Nanobody swaps against a gammaproteobacterial phosphohistidine phosphatase

Target phosphatase: MKNLTLIRHAEAQPQQFFESDRDRGLTQRGLYQIEVIASQLKEKKCLPDYLLCSPAERTLQTAQLICKRLKINPKLINLNPILYSGDTEDIIKLISSLNLSLHTFIIGHNPTLSCLAQKLCPMTQSIILPTAGVISLYFDITNWDNLLTKHGRLLFFIEPGHE

Starting nanobody: QVQLQESGGGLVQAGGSLRLSCTASGRTDDISNMGWFRQAPGKEREFVATVSVYYGITDYADSVKGRFTISRDNAKNTVYLQMNSLKPEDTAVYYCAALVAEYMTLPPPNQYWGQGTQVTVSS

Backbone model:
Amino acid sequence: MKNLTLIRHAEAQPQQFFESDRDRGLTQRGLYQIEVIASQLKEKKCLPDYLLCSPAERTLQTAQLICKRLKINPKLINLNPILYSGDTEDIIKLISSLNLSLHTFIIGHNPTLSCLAQKLCPMTQSIILPTAGVISLYFDITNWDNLLTKHGRLLFFIEPGHE
Amino acid sequence: QVQLQESGGGLVQAGGSLRLSCTASGRTDDISNMGWFRQAPGKEREFVATVSVYYGITDYADSVKGRFTISRDNAKNTVYLQMNSLKPEDTAVYYCAALVAEYMTLPPPNQYWGQGTQVTVSS
């Protein structure tokens, strides 16, 4: 039994003059979005035993705030550049090498995360993650090497509200 | 870096029991999972059992469910595999493994392996 939870970073500031894309931080609305999804993840008892995060500031801030709310030590966040610059095949290879993990969180970017979710769960209607959107998938496999041998089943999809 | 040292392997008759242990040293604070794999001669290494360090959640390969139990010491640096009702098909080298979260990890991910311990089940 394996679980994969994909989280798109919360709403980020527009790129400032002379600022690199990688350094864009979260908005106040983005911070609120994280409060909403973290509360729902806690209520669902949705906890990772491994956490992969893109090194971009907006994804790191998202991961750190989720860890704070779920009481996960943020020093255990595993930053991986593949989540910033890789495609779905690169991310699948990364997941497939985490054989001991039972529930992996991935915190990253669109369009790649939405495309990945759609590839892993092709029987579900079109999957598009909003900012701070969460999709959690279940796989009837014992080893991540077998990730593509069975379709994932949708456990839940969280879209943070406005406010 | 994480170092893993297995012990407890040996020769046992079918229906018997063994207990494997694995002690981690080095950067153990970042270990997220520990577990066991096995490799029989001429076969690929296969998953046996895992335990999440943070939550204590366990899972097993179907071939060992109900016979093997993975557990972890309260000191959190040692994992055990209690193997009961052993069958000749359980004969393999058993490897301890640890999954580590590391900043700026590039593929392959941070999974560390022990040297392995032989388990032989005679019929």
């Amino acid at each position: 039994m394996k679980n994969l939870t994909l989280i798109r970073h919360a709403e980020a500031q527009p790129q400032q003059f002379f600022e690199s894309d990688r350094d864009r931080g979260l908005t106040q609305r983005g911070l609120y979005q994280i409060e909403v999804i973290a509360s729902q993840l806690k209520e669902k008892k949705c906890l990772p035993d491994y956490l992969l995060c893109s090194p971009a500031e907006r994804t790191l801030q998202t991961a750190q705030l989720i860890c704070k709310r779920l009481k996960i030590n943020p020093k255990l966040i595993n930053l991986n550049p593949i989540l910033y610059s890789g495609d779905t095949e690169d991310i699948i290879k990364l997941i497939s090498s985490l054989n001991l993990s039972l529930h992996t969180f991935i915190i990253g970017h669109n369009p790649t995360l939405s495309c990945l979710a759609q590839k892993l769960c092709p029987m579900t209607q079109s999957i598009i993650l909003p900012t701070a959107g969460v999709i959690s998938l279940y796989f009837d496999i014992t080893n991540w090497d077998n990730l593509l041998t069975k379709h994932g089943r949708l456990l839940f999809f969280i879209e943070p509200g406005h406010e | 870096q994480v170092q893993l040292q297995e012990s407890g392997g040996g020769l046992v008759q079918a229906g018997g029991s063994l207990r494997l242990s694995c002690t981690a040293s080095g950067r153990t604070d970042d270990i997220s999972n520990m577990g066991w794999f096995r490799q029989a001669p001429g076969k690929e290494r296969e998953f046996v059992a895992t335990v999440s360090v943070y939550y204590g959640i366990t899972d097993y390969a179907d071939s060992v469910k109900g016979r093997f139990t993975i557990s972890r010491d309260n000191a959190k640096n040692t994992v055990y595999l209690q193997m009961n009702s052993l069958k000749p098909e359980d004969t393999a080298v058993y490897y301890c493994a640890a999954l580590v979260a590391e900043y700026m990890t590039l593929p392959p991910p941070n999974q560390y392996w022990g040297q392995g311990t032989q388990v032989t089940v005679s019929s």

Numbering is sequential along each chain. The site combines a hydrophobic loop (target Leu98, Leu100, Leu102), the neighboring Asp49 and Tyr50, and a short strand around Leu79 that meets the binder's CDR3. All structures and outcomes are computed predictions, not measurements. Each trial modifies the reference, meaning the best design so far, and its swaps carry forward only where stated.

1. Ile57 to Arg changes a CDR2 residue resting on target Leu102. Predicted effect on binding: essentially none. Arginine keeps that contact, probably because its long hydrocarbon stem can stand in for isoleucine.

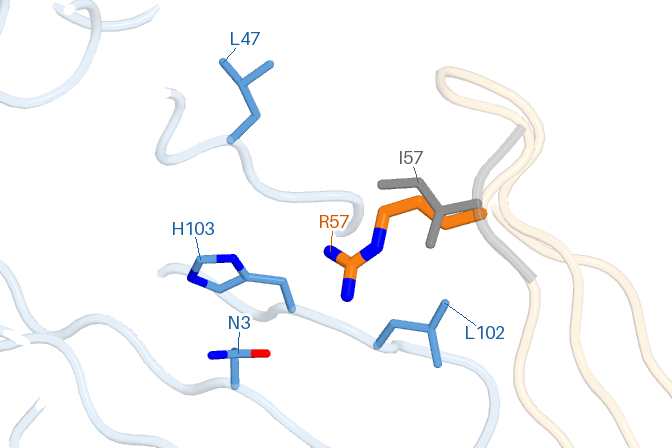
Ile57 to Arg near target Asn3, Leu47 and Leu102, with the old side chain gray, the new one orange and target residues blue. The close-ups each come from a single predicted structure, whose polar contacts are dashed; the text follows the consensus of the predictions, so the two can differ.

2. Gly35 to Asn, Leu99 to Met and Pro109 to Arg go in together. Gly35 grazes target Leu100, Leu99 nestles among target Tyr50, Leu98, Leu100 and Ser101, and Pro109 meets target Ser97. Built into the reference, these swaps greatly loosen predicted binding. No reliable complex emerges. Crowding around the hydrophobic loop is plausible, but no single swap can be blamed.

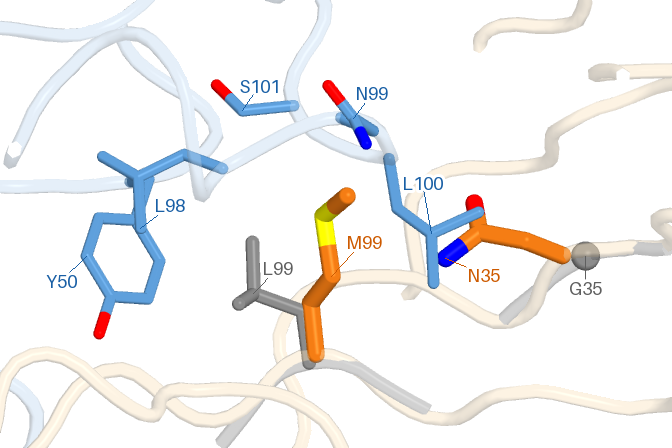
Leu99 to Met and Gly35 to Asn, overlaid on the reference pose near target Tyr50, Leu98 and Leu100.

3. The swaps are Tyr55 to Asn, Leu99 to Phe and Leu106 to His. Tyr55 lies against target Leu47 and hydrogen-bonds to the target's Pro48 backbone, Leu99 sits against the hydrophobic loop, and Leu106 covers target Pro81. With these changes, the complex is expected to form far less readily. Its geometry is uncertain, though lost nonpolar packing or an oversized ring at 99 could contribute.

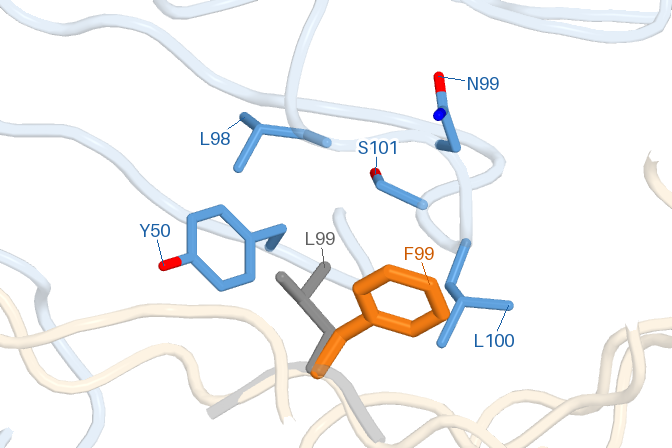
Leu99 to Phe, overlaid on the reference pose near target Tyr50, Leu98 and Leu100.

4. Ser32 to His, Ser52 to Tyr and Tyr103 to Gly alter all three CDRs. Ser32 brushes target Asp49 and Tyr50, Ser52 contacts target Asp49, and Tyr103 leans on target Leu79. Predicted direction of binding: sharply downward. The binder cannot be placed with confidence, perhaps because rings do not fit where the serines approach Asp49.

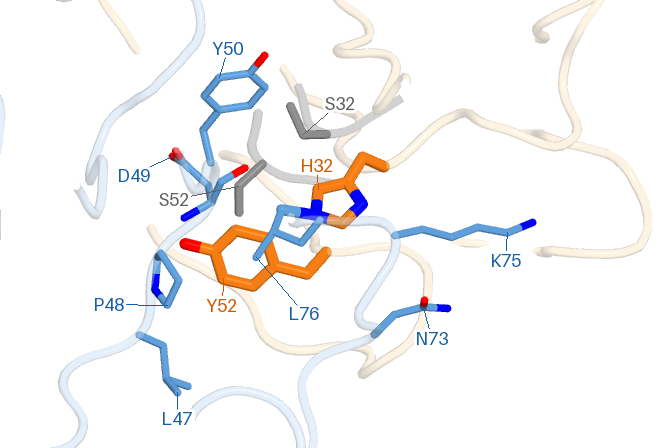
Ser32 to His and Ser52 to Tyr near target Pro48, Asp49 and Tyr50.

5. Asp30 to Ser and Tyr54 to Ser accompany Ile57 to Arg. Asp30 has no lasting contact, Tyr54 skims target Asn73, and Ile57 rests on target Leu102. Together the swaps tighten predicted binding, and all three enter the reference. Arg57 keeps the packing and hydrogen-bonds to target Asn3. Both serines graze target Leu76, and Ser30 also brushes target Lys75. Binder Asp29 gains a salt bridge to that lysine, and binder Ala101 meets target Tyr50. Since Arg57 alone is neutral, the serines probably matter, perhaps by letting the loops settle closer.

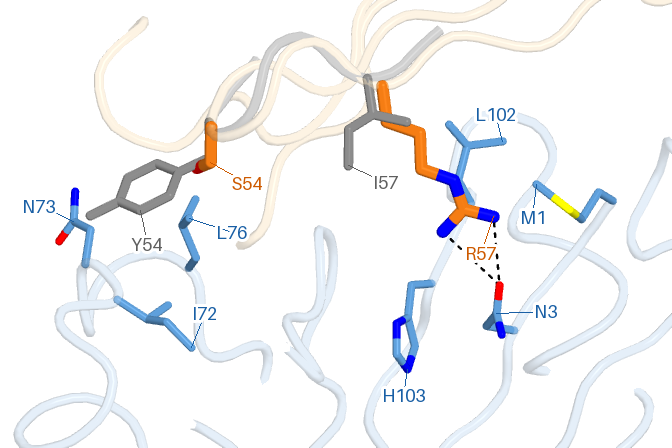
Ile57 to Arg and Tyr54 to Ser near target Asn3, Asn73, Leu76 and Leu102.

6. This trial combines Gly35 to Asp, Asp59 to Glu and Glu102 to Ser. Gly35 borders target Leu100, Asp59 touches target Leu102 and hydrogen-bonds to the target's Met1 backbone, and Glu102 skims the target strand. The altered binder is predicted to form its complex far less readily, and no dependable arrangement appears. A charge beside Leu100 is one possible cause.

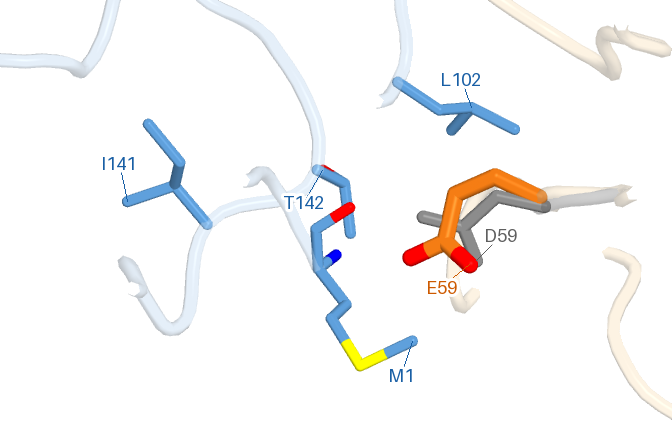
Asp59 to Glu, overlaid on the reference pose near target Met1, Leu102 and Thr142.

7. Tyr103 to Gln replaces the CDR3 ring lying on target Leu79. Predicted direction of binding: upward, and Gln103 joins the reference. Glutamine only brushes target Pro74, Ile77 and Leu79, but the binder's Asp29 backbone now hydrogen-bonds to target Asn73, and binder Ser30 presses against target Lys75. A slimmer side chain may allow CDR1 to seat better.

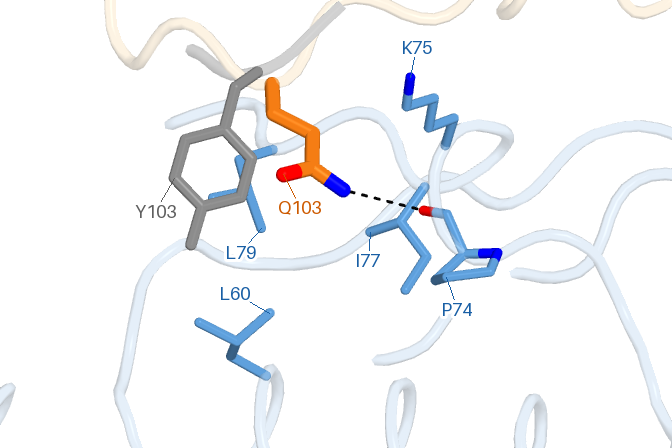
Tyr103 to Gln near target Pro74, Ile77 and Leu79.

8. The swaps are Asp29 to Glu, Ser30 to Thr and Pro108 to Thr. Asp29 and Ser30 both engage target Lys75, while Pro108 has no stable partner. Introduced into the reference, they loosen modelled binding. Glu29 barely reaches the lysine, losing the salt bridge and the bond to target Asn73, and neither threonine holds a contact. The charge is unchanged, so side-chain length and shape seem to matter here.

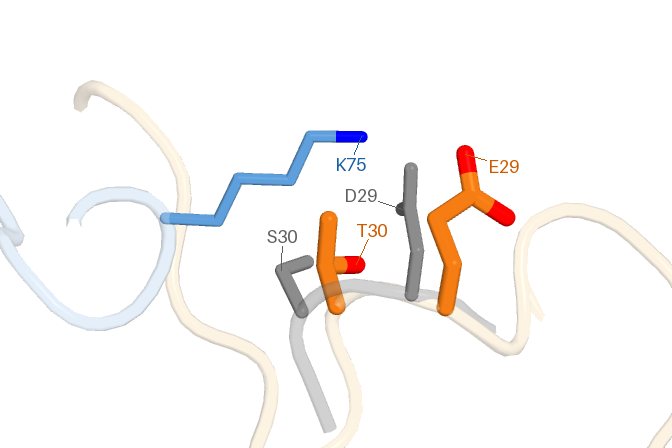
Asp29 to Glu and Ser30 to Thr beside target Lys75.

9. Gly35 to Val, Tyr55 to Gln and Arg57 to Met change residues facing target Leu100, Leu47 and Asn3, respectively. If the binder takes these swaps, the complex is expected to form much less readily. No trustworthy placement results. Valine may crowd Leu100, while CDR2 gives up its aromatic packing and arginine's hydrogen-bonding group.

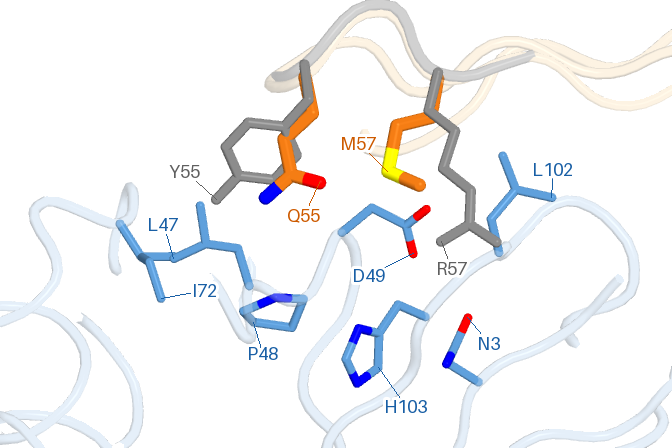
Tyr55 to Gln and Arg57 to Met, overlaid on the reference pose near target Asn3, Leu47 and Leu102.

10. Ser32 to Leu enlarges a CDR1 residue lightly touching target Asp49, Tyr50 and Leu76. Predicted direction of binding: steeply downward. This swap alone leaves the complex ill-defined. The light contact probably conceals a tight, partly polar space that cannot take leucine.

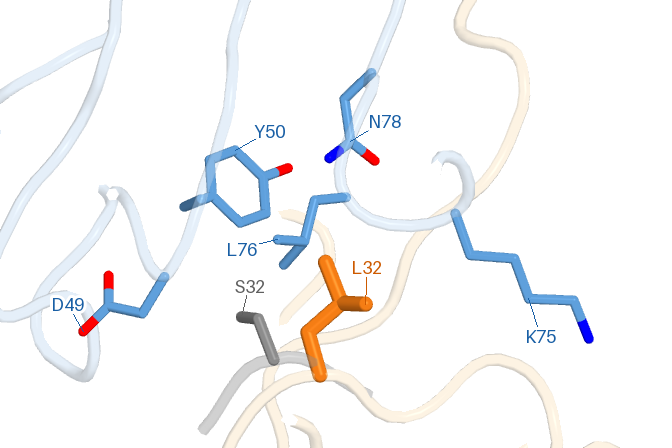
Ser32 to Leu near target Asp49, Tyr50 and Leu76.

11. Pro107 to Gly changes a CDR3 residue with no persistent target contact. Engineered into the reference, it greatly tightens predicted binding and is kept. The Gly107 backbone hydrogen-bonds to target Asn80, and binder Gln103 and Thr105 pair backbone to backbone with target Leu79. Removing the proline ring frees an amide and adds flexibility, which likely lets CDR3 align with the strand.

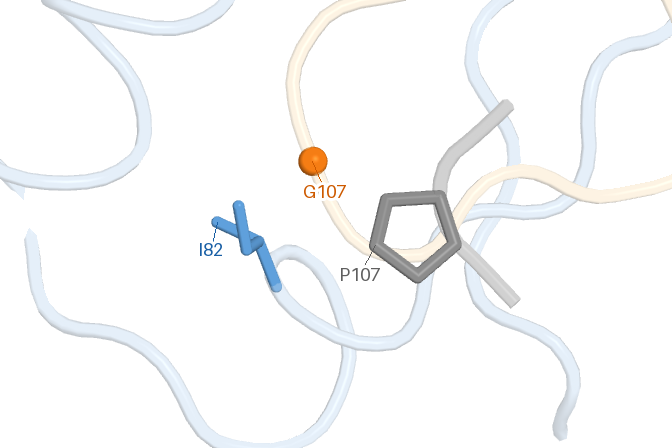
Pro107 to Gly near target Ile82.

12. Asn33 to His alters a CDR1 residue that hydrogen-bonds to target Asp49 and the target's Leu100 backbone. With histidine, the complex is predicted to form far less readily. His33 keeps the Asp49 bond and adds packing with target Ser101, but loses the backbone bond. Binder Asp29 and Ser30 also lose their packing against target Lys75. Despite some gains elsewhere, the larger ring appears to displace CDR1.

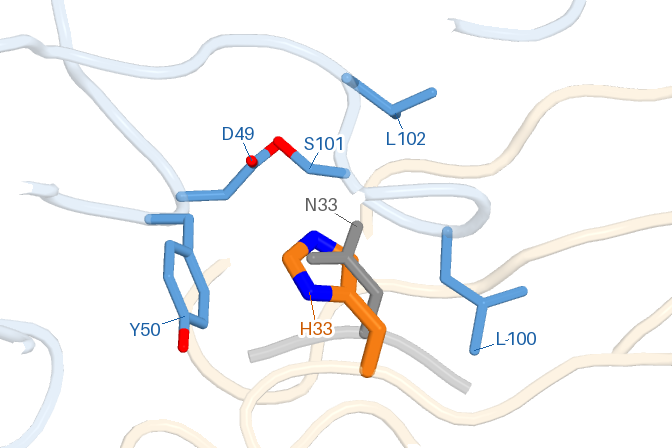
Asn33 to His near target Asp49, Leu100 and Ser101.

13. Asp59 to Glu, now alone, lengthens the acid contacting target Met1 and Leu102. Predicted effect on binding: about none. Glutamate retains these contacts and also reaches target Thr142. There seems to be room here, which points to the other swaps as the trouble in trial 6.

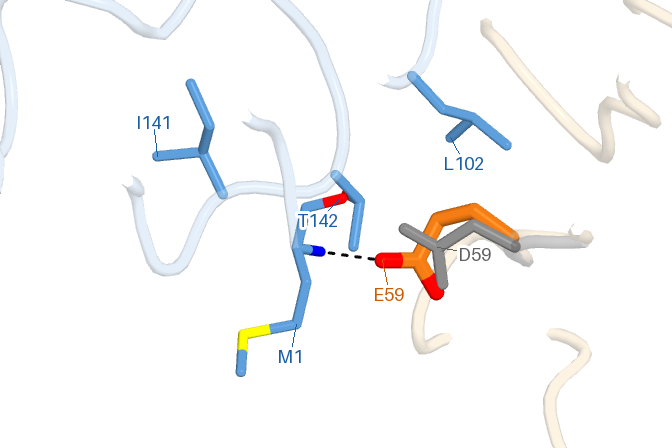
Asp59 to Glu near target Met1, Leu102 and Thr142.

14. Ser30 to Ala, Tyr55 to Ala and Asp59 to Asn change partners of target Lys75, Leu47 and Met1, respectively. Placed in the reference, they greatly loosen computed binding. Ala30 merely grazes the target, Ala55 loses touch, and Asn59 trades its Met1 bond for one to the target's Thr142 backbone. Losing the tyrosine is a likely cost, though it is not isolated.

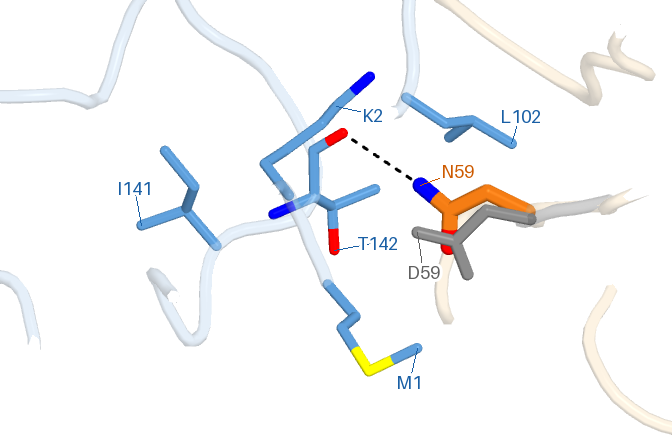
Asp59 to Asn near target Met1, Leu102 and Thr142.

15. Ser32 to Tyr, Tyr55 to Lys and Pro109 to Ile go in together. Ser32 borders target Asp49, Tyr55 covers target Leu47, and Pro109 now rests on target Tyr50, Leu94 and Leu98. So changed, the binder is expected to form its complex much less readily. No convincing fit is found. Bulk at 32 may be enough to explain this, as trial 10 suggests.

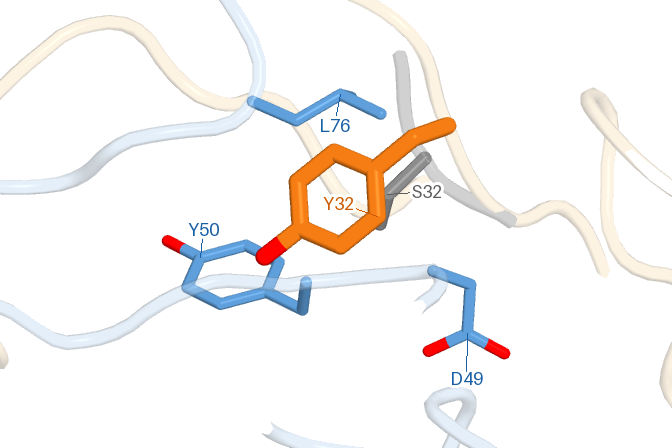
Ser32 to Tyr, overlaid on the reference pose near target Asp49, Tyr50 and Leu76.

16. Ala97 to Met extends a residue at the base of CDR3 that just reaches target Leu100. Predicted effect on binding: little or none. Met97 and binder Phe47 now contact that leucine, while binder Gln111 leaves it and hydrogen-bonds to the target's Ser97 backbone. The gains and loss may cancel.

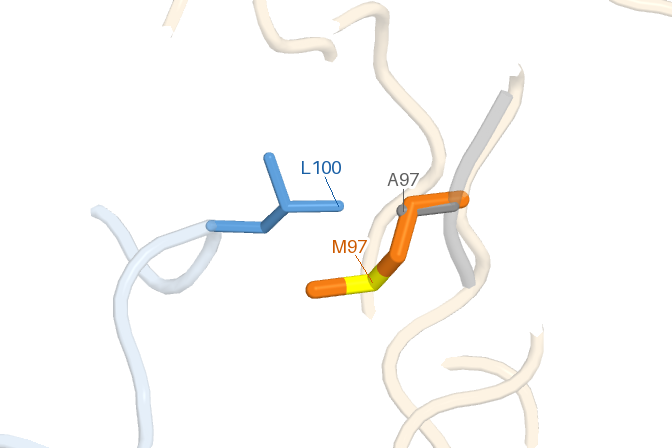
Ala97 to Met beside target Leu100.

The best design comes from trial 11 and carries Asp30 to Ser, Tyr54 to Ser, Ile57 to Arg, Tyr103 to Gln and Pro107 to Gly. Its interface is confidently modelled, and its predicted binding is far better than that of the starting nanobody.

Final nanobody: QVQLQESGGGLVQAGGSLRLSCTASGRTDSISNMGWFRQAPGKEREFVATVSVSYGRTDYADSVKGRFTISRDNAKNTVYLQMNSLKPEDTAVYYCAALVAEQMTLGPPNQYWGQGTQVTVSS

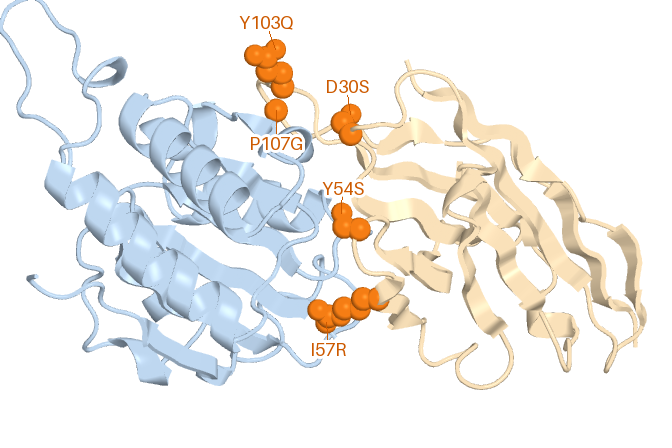
The final complex, with the target pale blue, the binder pale orange and side chains that differ from the start as orange spheres.

The predictions favor a binder whose CDR3 backbone pairs with the target around Leu79 and Asn80, helped by glycine at 107 and glutamine rather than tyrosine at 103. Nonpolar binder Leu99 and Pro109 cover target Tyr50 and Leu98, while binder Phe37 and Thr50 flank target Leu100. Short polar side chains suit CDR1: Asp29 and Ser30 for target Lys75, and Ser32 and Asn33 beside target Asp49. In CDR2, aromatic Tyr55 and hydrogen-bonding Arg57 complete the interface, and either acid serves at 59.

The clearest things to avoid are larger residues at binder positions 32 and 33 and proline at 107. Replacing binder Gly35, Tyr55 or Leu99 also looks unfavorable, though that evidence comes only from combined swaps.